# Changing a minibinder against a gammaproteobacterial DNA-binding protein

The surface covered by the binder was a largely helical patch on a DNA-binding protein from Gammaproteobacteria, with leucines and isoleucines flanked by charged and polar side chains. The binder was a 65-residue miniprotein with two helices.

Target sequence: MELIEDRAKLLIKKAGIDNLARSSKIGNSRWKAVLYKGVRMSTNELEVVKKLYPQYSLWLICGDIAPETGQTSPQYDEVNSKLDSHAEG

Starting binder: SEEEDEENFYKRILRRFAKNILKDLIAMVEAQIAADDDGKIALKRRLLNRLKKLLKKIEAEEAAQ

Predicted starting complex, target first:
């Protein structure tokens, strides 16, 4: 259960607090508290993260990926982005 | 204790969140299997079975509380 929160924090860092504040009803102070002050995420923050990154839903709850379904992770996408840009055999 | 009560409440929040995501994932994978458009049905069925088992487990845990 703690791992869901940890993975959600990675997504908050990826999205950026300013972006999250602009795209949701949750303000900068709340996002900073969740990310840096050990304040526990509510369903509100979790739903914002889920809606922003639907491709990471499986990874968020299980830590797993299933690329055959379109379900990936930030790390998987980062590696594949680098391969697309600088591919070597 | 108060710390234990808060932790149990938070675990229930996370469990409910995970349950809702599982339902969405199951519907998505079922739709992909029905479309049968990439030749990966066996992989998708294995994931679907795992997701359904997890959902039954979470629903049983909710019923027990």
């Amino acid at each position: 259960m703690e791992l869901i929160e940890d993975r959600a924090k990675l997504l908050i860092k990826k999205a950026g607090i300013d972006n999250l504040a602009r795209s949701s009803k949750i303000g900068n102070s709340r996002w900073k508290a969740v990310l840096y002050k050990g304040v526990r995420m509510s369903t509100n923050e979790l739903e914002v993260v889920k809606k922003l990154y639907p491709q990471y839903s499986l990874w968020l709850i299980c830590g797993d990926i299933a690329p055959e379904t379109g379900q990936t992770s930030p790390q998987y996408d980062e590696v594949n982005s680098k391969l697309d840009s600088h591919a070597e055999g | 204790s108060e710390e234990e009560d808060e932790e149990n409440f938070y675990k229930r929040i996370l469990r409910r969140f995970a349950k809702n995501i599982l339902k969405d994932l199951i519907a998505m994978v079922e739709a992909q299997i029905a479309a049968d458009d990439d030749g990966k049905i066996a992989l998708k069925r294995r994931l679907l079975n795992r997701l359904k088992k997890l959902l039954k487990k979470i629903e049983a845990e909710e019923a027990a509380q």

At the start, the binder's first helix laid Phe17, Ala18, Ile21, Leu22 and Leu25 across a patch including the target's Leu46, Leu58, Leu60 and Ile61. Its second helix reached the target's Asp64 and Glu68. Each round made several changes to the best design so far, always on the binder. All structures and binding effects here were computed, not measured, and may be mistaken.

1. What changing tyrosine 10 to histidine, leucine 22 to phenylalanine and leucine 54 to tyrosine did, basically, was boost predicted binding. His10 stayed against the target's Arg40 but gave up tyrosine's hydrogen bond to Glu5. Phe22 kept the target's Ile61 and reached Cys62, which Tyr54 also covered from the second helix. The two larger rings may have filled this hydrophobic area better, though no change was tested alone. All three were carried forward.

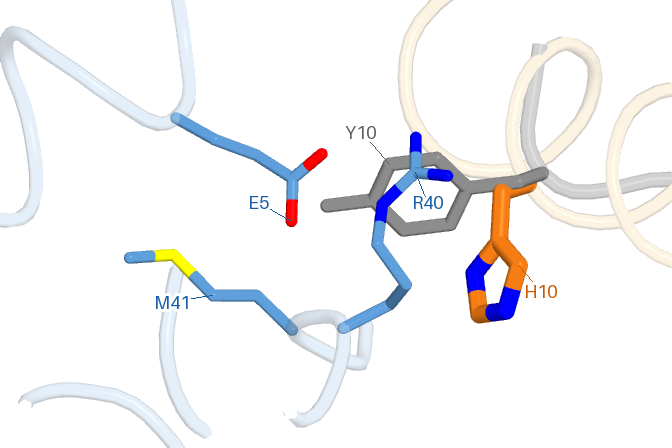
Tyrosine 10 to histidine, with the old side chain gray, the new one orange, and the target's Glu5, Arg40 and Met41 blue. In every panel, a dashed line is a polar contact in that particular model; only those that persist from model to model count as bonds in the text.

2. Carrying leucine 14 to isoleucine, alanine 18 to leucine, phenylalanine 22 to isoleucine and leucine 47 to valine, the binder was predicted to bind less well than the best design so far. Position 14 traded the target's Ile4 and Glu5 for Met1, and position 22 lost the target's Cys62. Leu18 and Val47 gained contacts, but the binder's Phe17 left the target's Lys50, Leu60 and Ile61, suggesting poorer central packing. The changes were dropped.

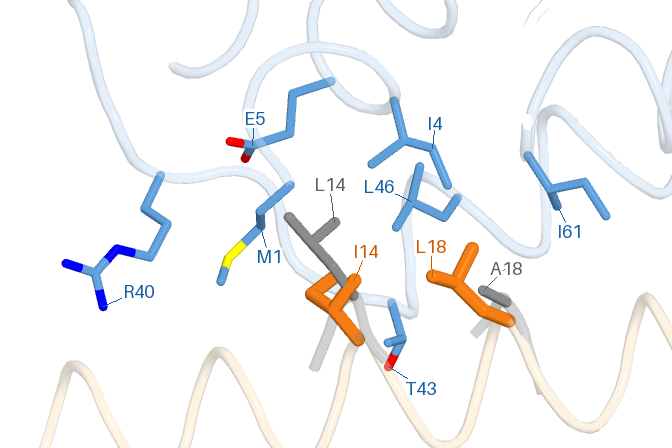
Leucine 14 to isoleucine and alanine 18 to leucine, near the target's Met1, Ile4, Glu5 and Ile61.

3. The takeaway for alanine 18 to leucine, aspartate 24 to valine and tyrosine 54 to phenylalanine was that predicted binding deteriorated sharply. The variant could not be placed reliably on the target, so its contacts were unknown, and it was discarded. Valine cannot replace Asp24's salt bridge to the target's Lys50, which was one possible cost.

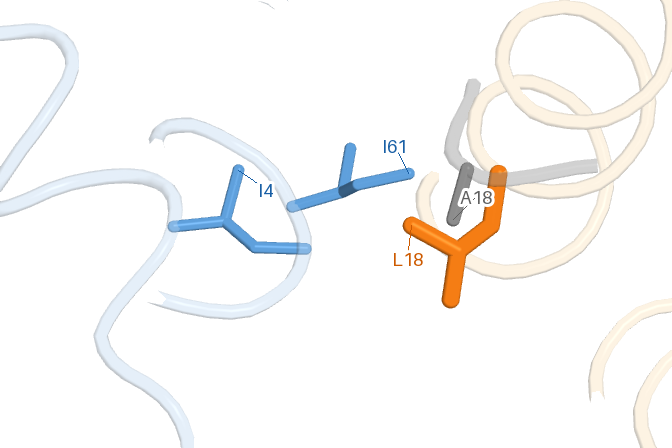
Alanine 18 to leucine, overlaid on the earlier design's pose beside the target's Ile4 and Ile61.

4. The short version for alanine 18 to methionine, isoleucine 21 to threonine, aspartate 24 to glutamate and lysine 56 to arginine was little change in expected binding. Met18 reached the target's Ile4, and Thr21 added a hydrogen bond to its Lys50. Glu24 kept the salt bridge but sat near the target's like-charged Glu47, while the binder's Leu14 lost its packing. Gains and losses may have cancelled, and nothing was kept.

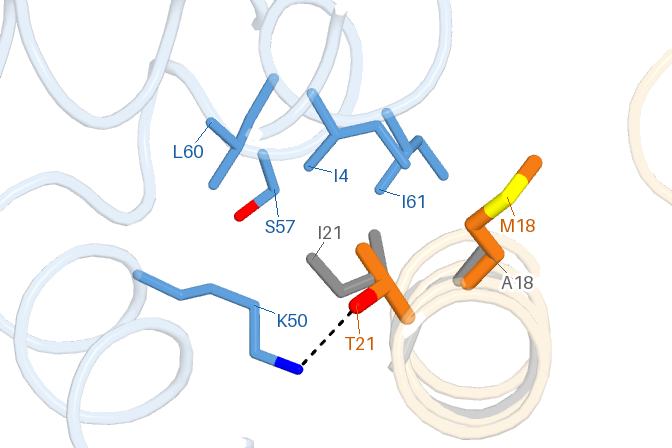
Isoleucine 21 to threonine and alanine 18 to methionine, with the target's Ile4, Lys50, Ser57 and Ile61.

5. Our model suggested that isoleucine 13 to phenylalanine, leucine 25 to asparagine and leucine 51 to methionine greatly hindered recognition of the target. Phe13 settled against the target's Ser42, Thr43 and Leu46, and Met51 against its Leu58. Asn25 hydrogen-bonded to the target's Ser57 but no longer covered Leu58, and the binder's Phe17 left the target's Ile4. With contacts gained as well as lost, the size of the drop was unexplained. The set was rejected.

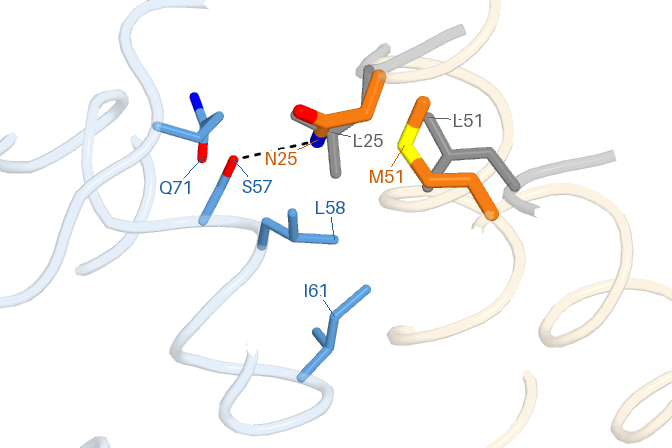
Leucine 25 to asparagine and leucine 51 to methionine, beside the target's Ser57, Leu58 and Gln71.

6. This round logged histidine 10 to serine, isoleucine 21 to valine, leucine 25 to lysine and valine 29 to alanine. Predicted affinity worsened greatly, and no dependable complex emerged. Three side chains had shrunk, and a charge had replaced the leucine lying on the target's Ser57, Leu58 and Gln71. Lost packing was a plausible cause, and the best design so far stood.

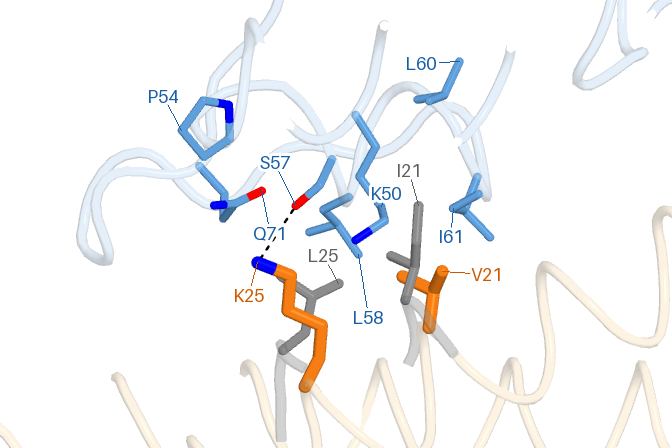
Leucine 25 to lysine and isoleucine 21 to valine, with the target's Lys50, Ser57, Leu58 and Ile61.

7. What histidine 10 to tyrosine, phenylalanine 22 to leucine and arginine 50 to lysine did was reduce modelled binding. Tyr10 hydrogen-bonded to the target's Glu5 and Met41 backbone, and Lys50 preserved the binder's salt bridge to the target's Asp64. However, Leu22 fell short of the target's Cys62, and Leu14 came away from the target's Ile4 and Glu5. The loss could not be assigned to one change, and none was retained.

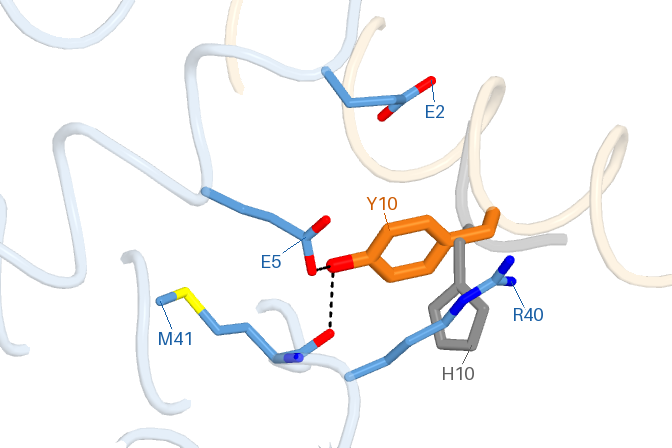
Histidine 10 to tyrosine, among the target's Glu2, Glu5, Arg40 and Met41.

8. With arginine 15 to leucine, isoleucine 21 to threonine, leucine 47 to alanine and lysine 56 to arginine, the binder improved in predicted binding. Thr21 kept isoleucine's contacts with the target's Lys50, Ser57 and Ile61 and added a hydrogen bond to that lysine. The other new residues had little or no target contact. Elsewhere, His10 gained a hydrogen bond to the target's Arg40, Phe22 reached its Leu58, and Val29 met its Thr69. Threonine, with both a methyl and a hydroxyl, plausibly suited this mixed surface, although it had brought no net gain in round 4's combination. All four changes were carried forward.

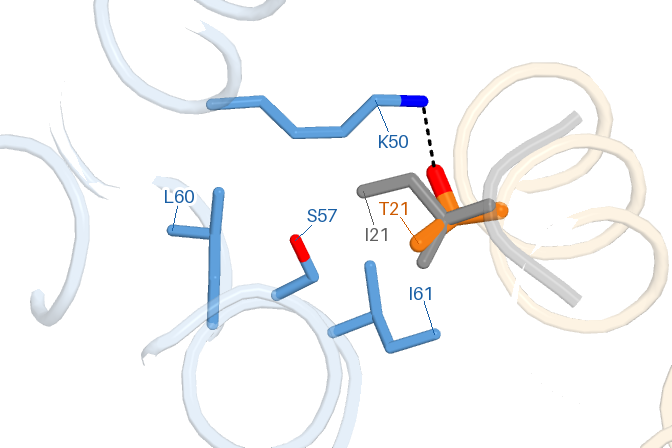
Isoleucine 21 to threonine, beside the target's Lys50, Ser57, Leu60 and Ile61.

9. For arginine 16 to tryptophan, lysine 44 to tyrosine and alanine 47 to valine, the takeaway was that computed binding held about steady. Trp16 found the target's Thr43, Tyr44 moved from its Glu68 to Thr69, and Val47 fitted more closely against its Ala66, Glu68 and Thr69. His10 lost its hydrogen bond to the target's Arg40. The extra packing brought no evident net benefit, and the changes were left behind.

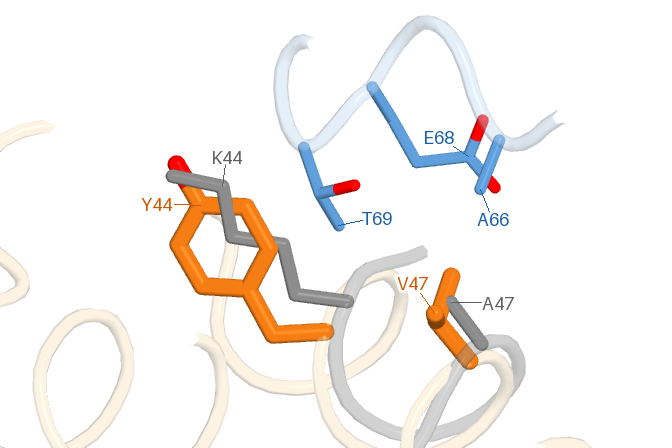
Alanine 47 to valine and lysine 44 to tyrosine, near the target's Ala66, Glu68 and Thr69.

10. In short, isoleucine 13 to valine, alanine 18 to leucine, leucine 25 to glutamate and arginine 50 to glutamine made little predicted difference. Glu25 left the target's Ser57 and Leu58 but hydrogen-bonded to its Gln71. Gln50 gave up arginine's salt bridges to the target's Asp64 and Glu68. New packing by Val13 on the target's Thr43 and by Leu18 on its Ile4 may have compensated. The variant was not adopted.

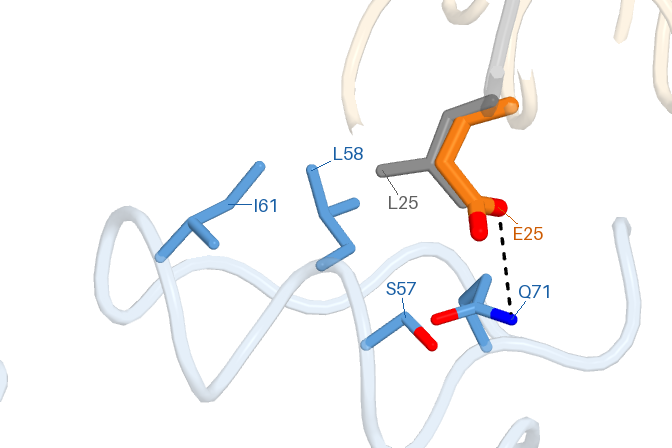
Leucine 25 to glutamate, with the target's Ser57, Leu58, Ile61 and Gln71.

11. Our model suggested that histidine 10 to tyrosine, isoleucine 13 to methionine, phenylalanine 22 to leucine and leucine 43 to glutamate hardly affected recognition. Tyr10 bonded to the target's Met41 backbone in place of Arg40, and Met13 lay against the target's Ser42 and Thr43. This perhaps offset Leu22's withdrawal from the target's Leu58 and Cys62 and the loss of the binder's Asp24 salt bridge. Glu43 stayed against the target's Glu68 despite their like charges. Nothing was carried forward.

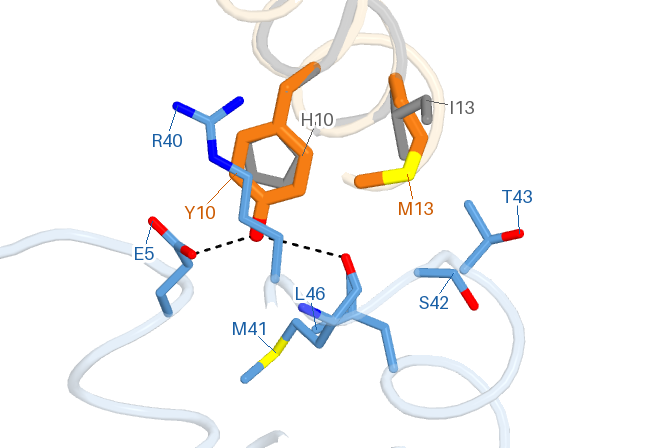
Histidine 10 to tyrosine and isoleucine 13 to methionine, near the target's Glu5, Arg40, Met41, Ser42 and Thr43.

12. Next came leucine 15 to phenylalanine, lysine 44 to arginine and tyrosine 54 to phenylalanine. Predicted affinity worsened. Phe15 made no lasting contact, while Arg44 gained a hydrogen bond to the target's Glu68 backbone. Tyr54 had rested on the target's Cys62 and Asp64 and hydrogen-bonded to the latter; phenylalanine, lacking the hydroxyl, held neither. That loss offered a likely explanation, though His10's bond to the target's Arg40 also disappeared. The changes were dropped.

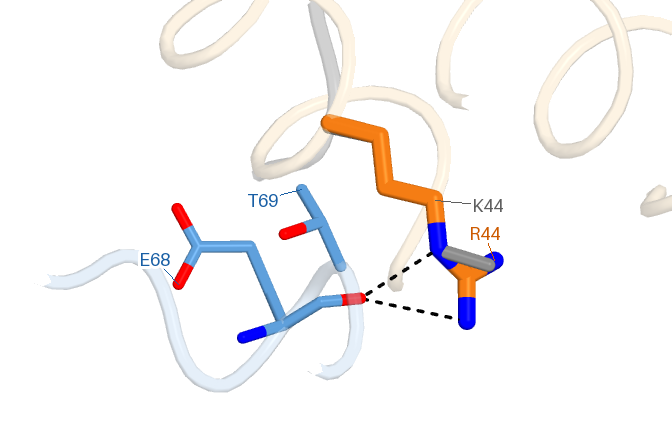
Lysine 44 to arginine, beside the target's Glu68 and Thr69.

13. What histidine 10 to tyrosine, phenylalanine 22 to leucine, aspartate 24 to glutamate and isoleucine 58 to valine did, basically, was leave predicted binding as it was. Glu24 preserved the salt bridge to the target's Lys50, and Val58 lay clear of the target. Tyr10's broader contact with the target's Glu5, Arg40 and Met41 may have balanced the smaller footprint of the binder's Leu22. The best design so far stayed in place.

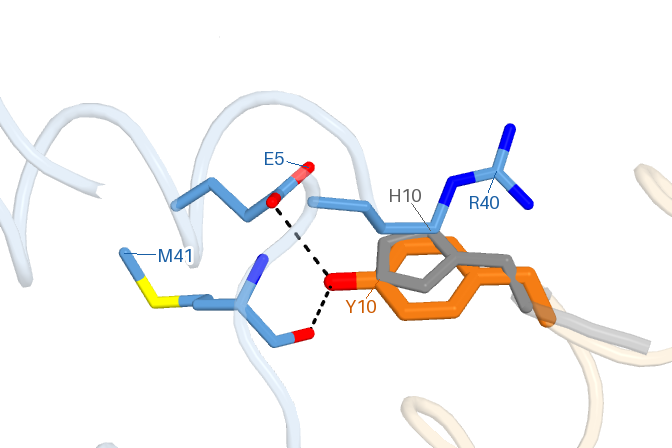
Histidine 10 to tyrosine, with the target's Glu5, Arg40 and Met41.

14. Carrying histidine 10 to tyrosine, threonine 21 to valine, phenylalanine 22 to leucine and alanine 47 to leucine, the binder was severely impaired in modelled binding. Val21 packed like threonine but could not hydrogen-bond to the target's Lys50. Leu47 met the target's Ala66 and Thr69, while the binder's Val29 lost contact with that threonine and Gln32 lost its bond to it. Since the changes at 10 and 22 had been tolerated in rounds 11 and 13, suspicion fell on the missing hydroxyl at 21, the bulk at 47, or both. The set was discarded.

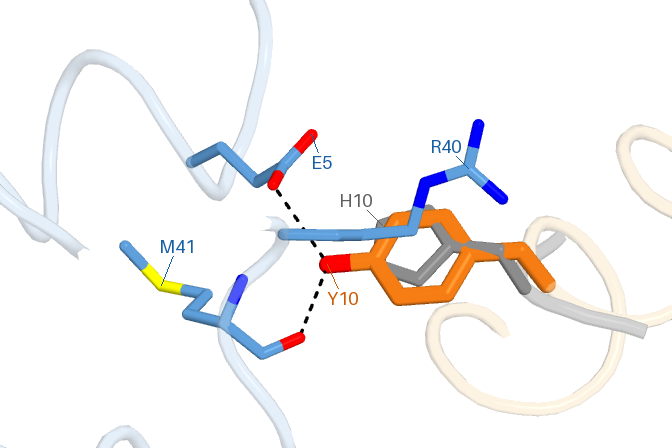
Histidine 10 to tyrosine, shown against the target's Glu5, Arg40 and Met41.

15. The takeaway for threonine 21 to isoleucine, leucine 25 to tyrosine and leucine 43 to lysine was a steep fall in predicted binding. Ile21 lacked the hydrogen bond to the target's Lys50, and Tyr25 abandoned the target's Ser57 and Leu58 for Thr69. Lys43 touched the target's Glu68 without forming a salt bridge. Farther away, the binder's Glu7 and His10 lost their polar links to the target's Arg40, hinting at a shifted first helix. None of the changes was kept.

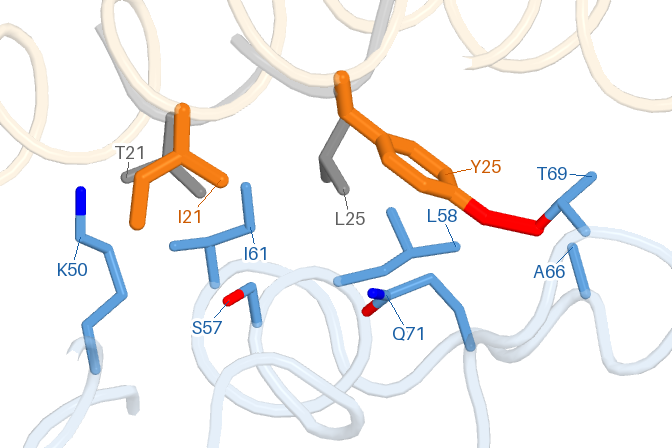
Leucine 25 to tyrosine and threonine 21 to isoleucine, near the target's Lys50, Ser57, Leu58, Thr69 and Gln71.

16. The short version for histidine 10 to alanine, threonine 21 to isoleucine, aspartate 24 to glutamate and glutamine 32 to histidine was much weaker expected binding. Glu24 held its salt bridge, but the other changes removed hydrogen bonds along the first helix: position 10 to the target's Glu5 and Arg40, position 21 to its Lys50, and position 32 to its Thr69 backbone. These losses probably added up, and the variant was rejected.

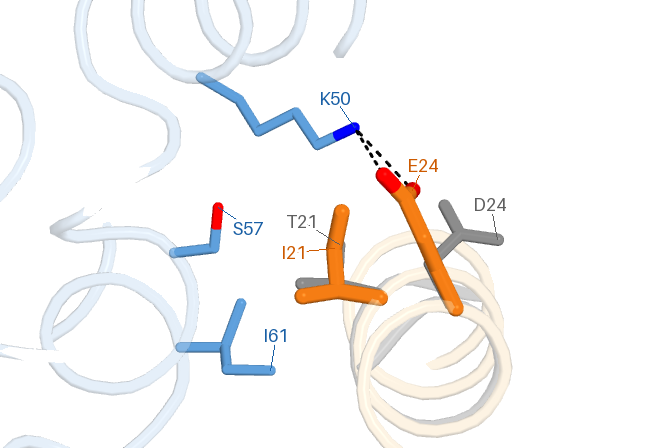
Threonine 21 to isoleucine and aspartate 24 to glutamate, with the target's Lys50, Ser57 and Ile61.

17. Our model suggested that threonine 21 to leucine, glutamine 32 to tyrosine and lysine 44 to asparagine strongly hindered recognition. The binder's position was too uncertain to read contacts from. The old side chains had engaged the target's Lys50, Thr69 and Glu68 respectively, so disturbing them together may have removed too much support. The changes were set aside.

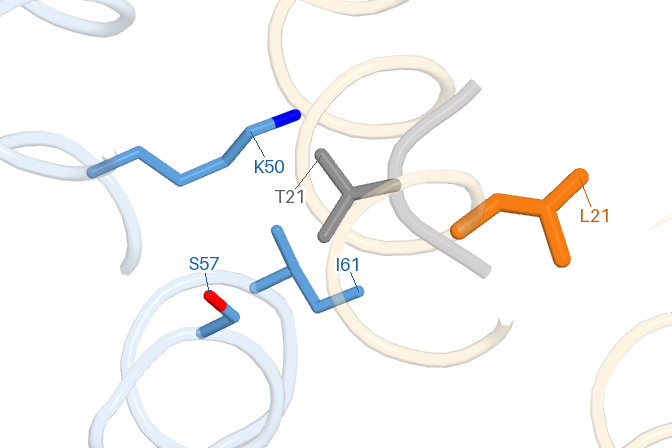
Threonine 21 to leucine, overlaid on the earlier design's pose beside the target's Lys50, Ser57 and Ile61.

The best design overall came from round 8, with a confidently modelled interface and far better predicted binding than the start. It combined His10, Phe22 and Tyr54 from round 1 with Leu15, Thr21, Ala47 and Arg56.

Final binder: SEEEDEENFHKRILLRFAKNTFKDLIAMVEAQIAADDDGKIALKRRALNRLKKYLRKIEAEEAAQ

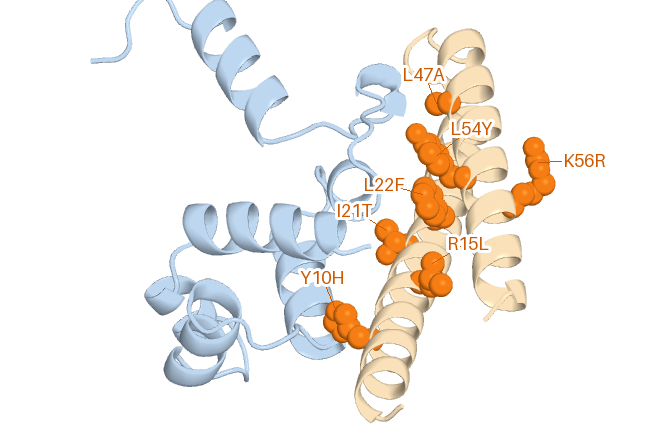
The final complex, with the target pale blue, the binder pale orange, and side chains that differ from the start as orange spheres.

The predictions favored a hydrophobic face on the binder's first helix, with Leu14, Phe17, Ala18, Phe22 and Leu25 covering the target's Ile4, Leu46, Leu58, Leu60, Ile61 and Cys62. Within it, they favored threonine at 21, able both to pack and to hydrogen-bond to the target's Lys50, with an acid at 24 pairing with the same lysine. Toward the helix ends, they favored hydrogen bonding from histidine or tyrosine at 10, facing the target's Glu5 and Arg40, and from glutamine at 32, facing its Thr69 backbone. On the second helix, the preferred design had a small residue at 47, with Arg50 and Tyr54 engaging the target's Asp64, although the arginine was dispensable in one combination.

The predictions argued against purely hydrophobic replacements for the binder's Thr21, very small residues at 10 and phenylalanine at 54. Asparagine, lysine and tyrosine at 25 also accompanied large losses, whereas glutamate there was tolerated. Because every round combined changes, these preferences remained inferences, and added contacts often failed to improve predicted binding when existing ones were lost.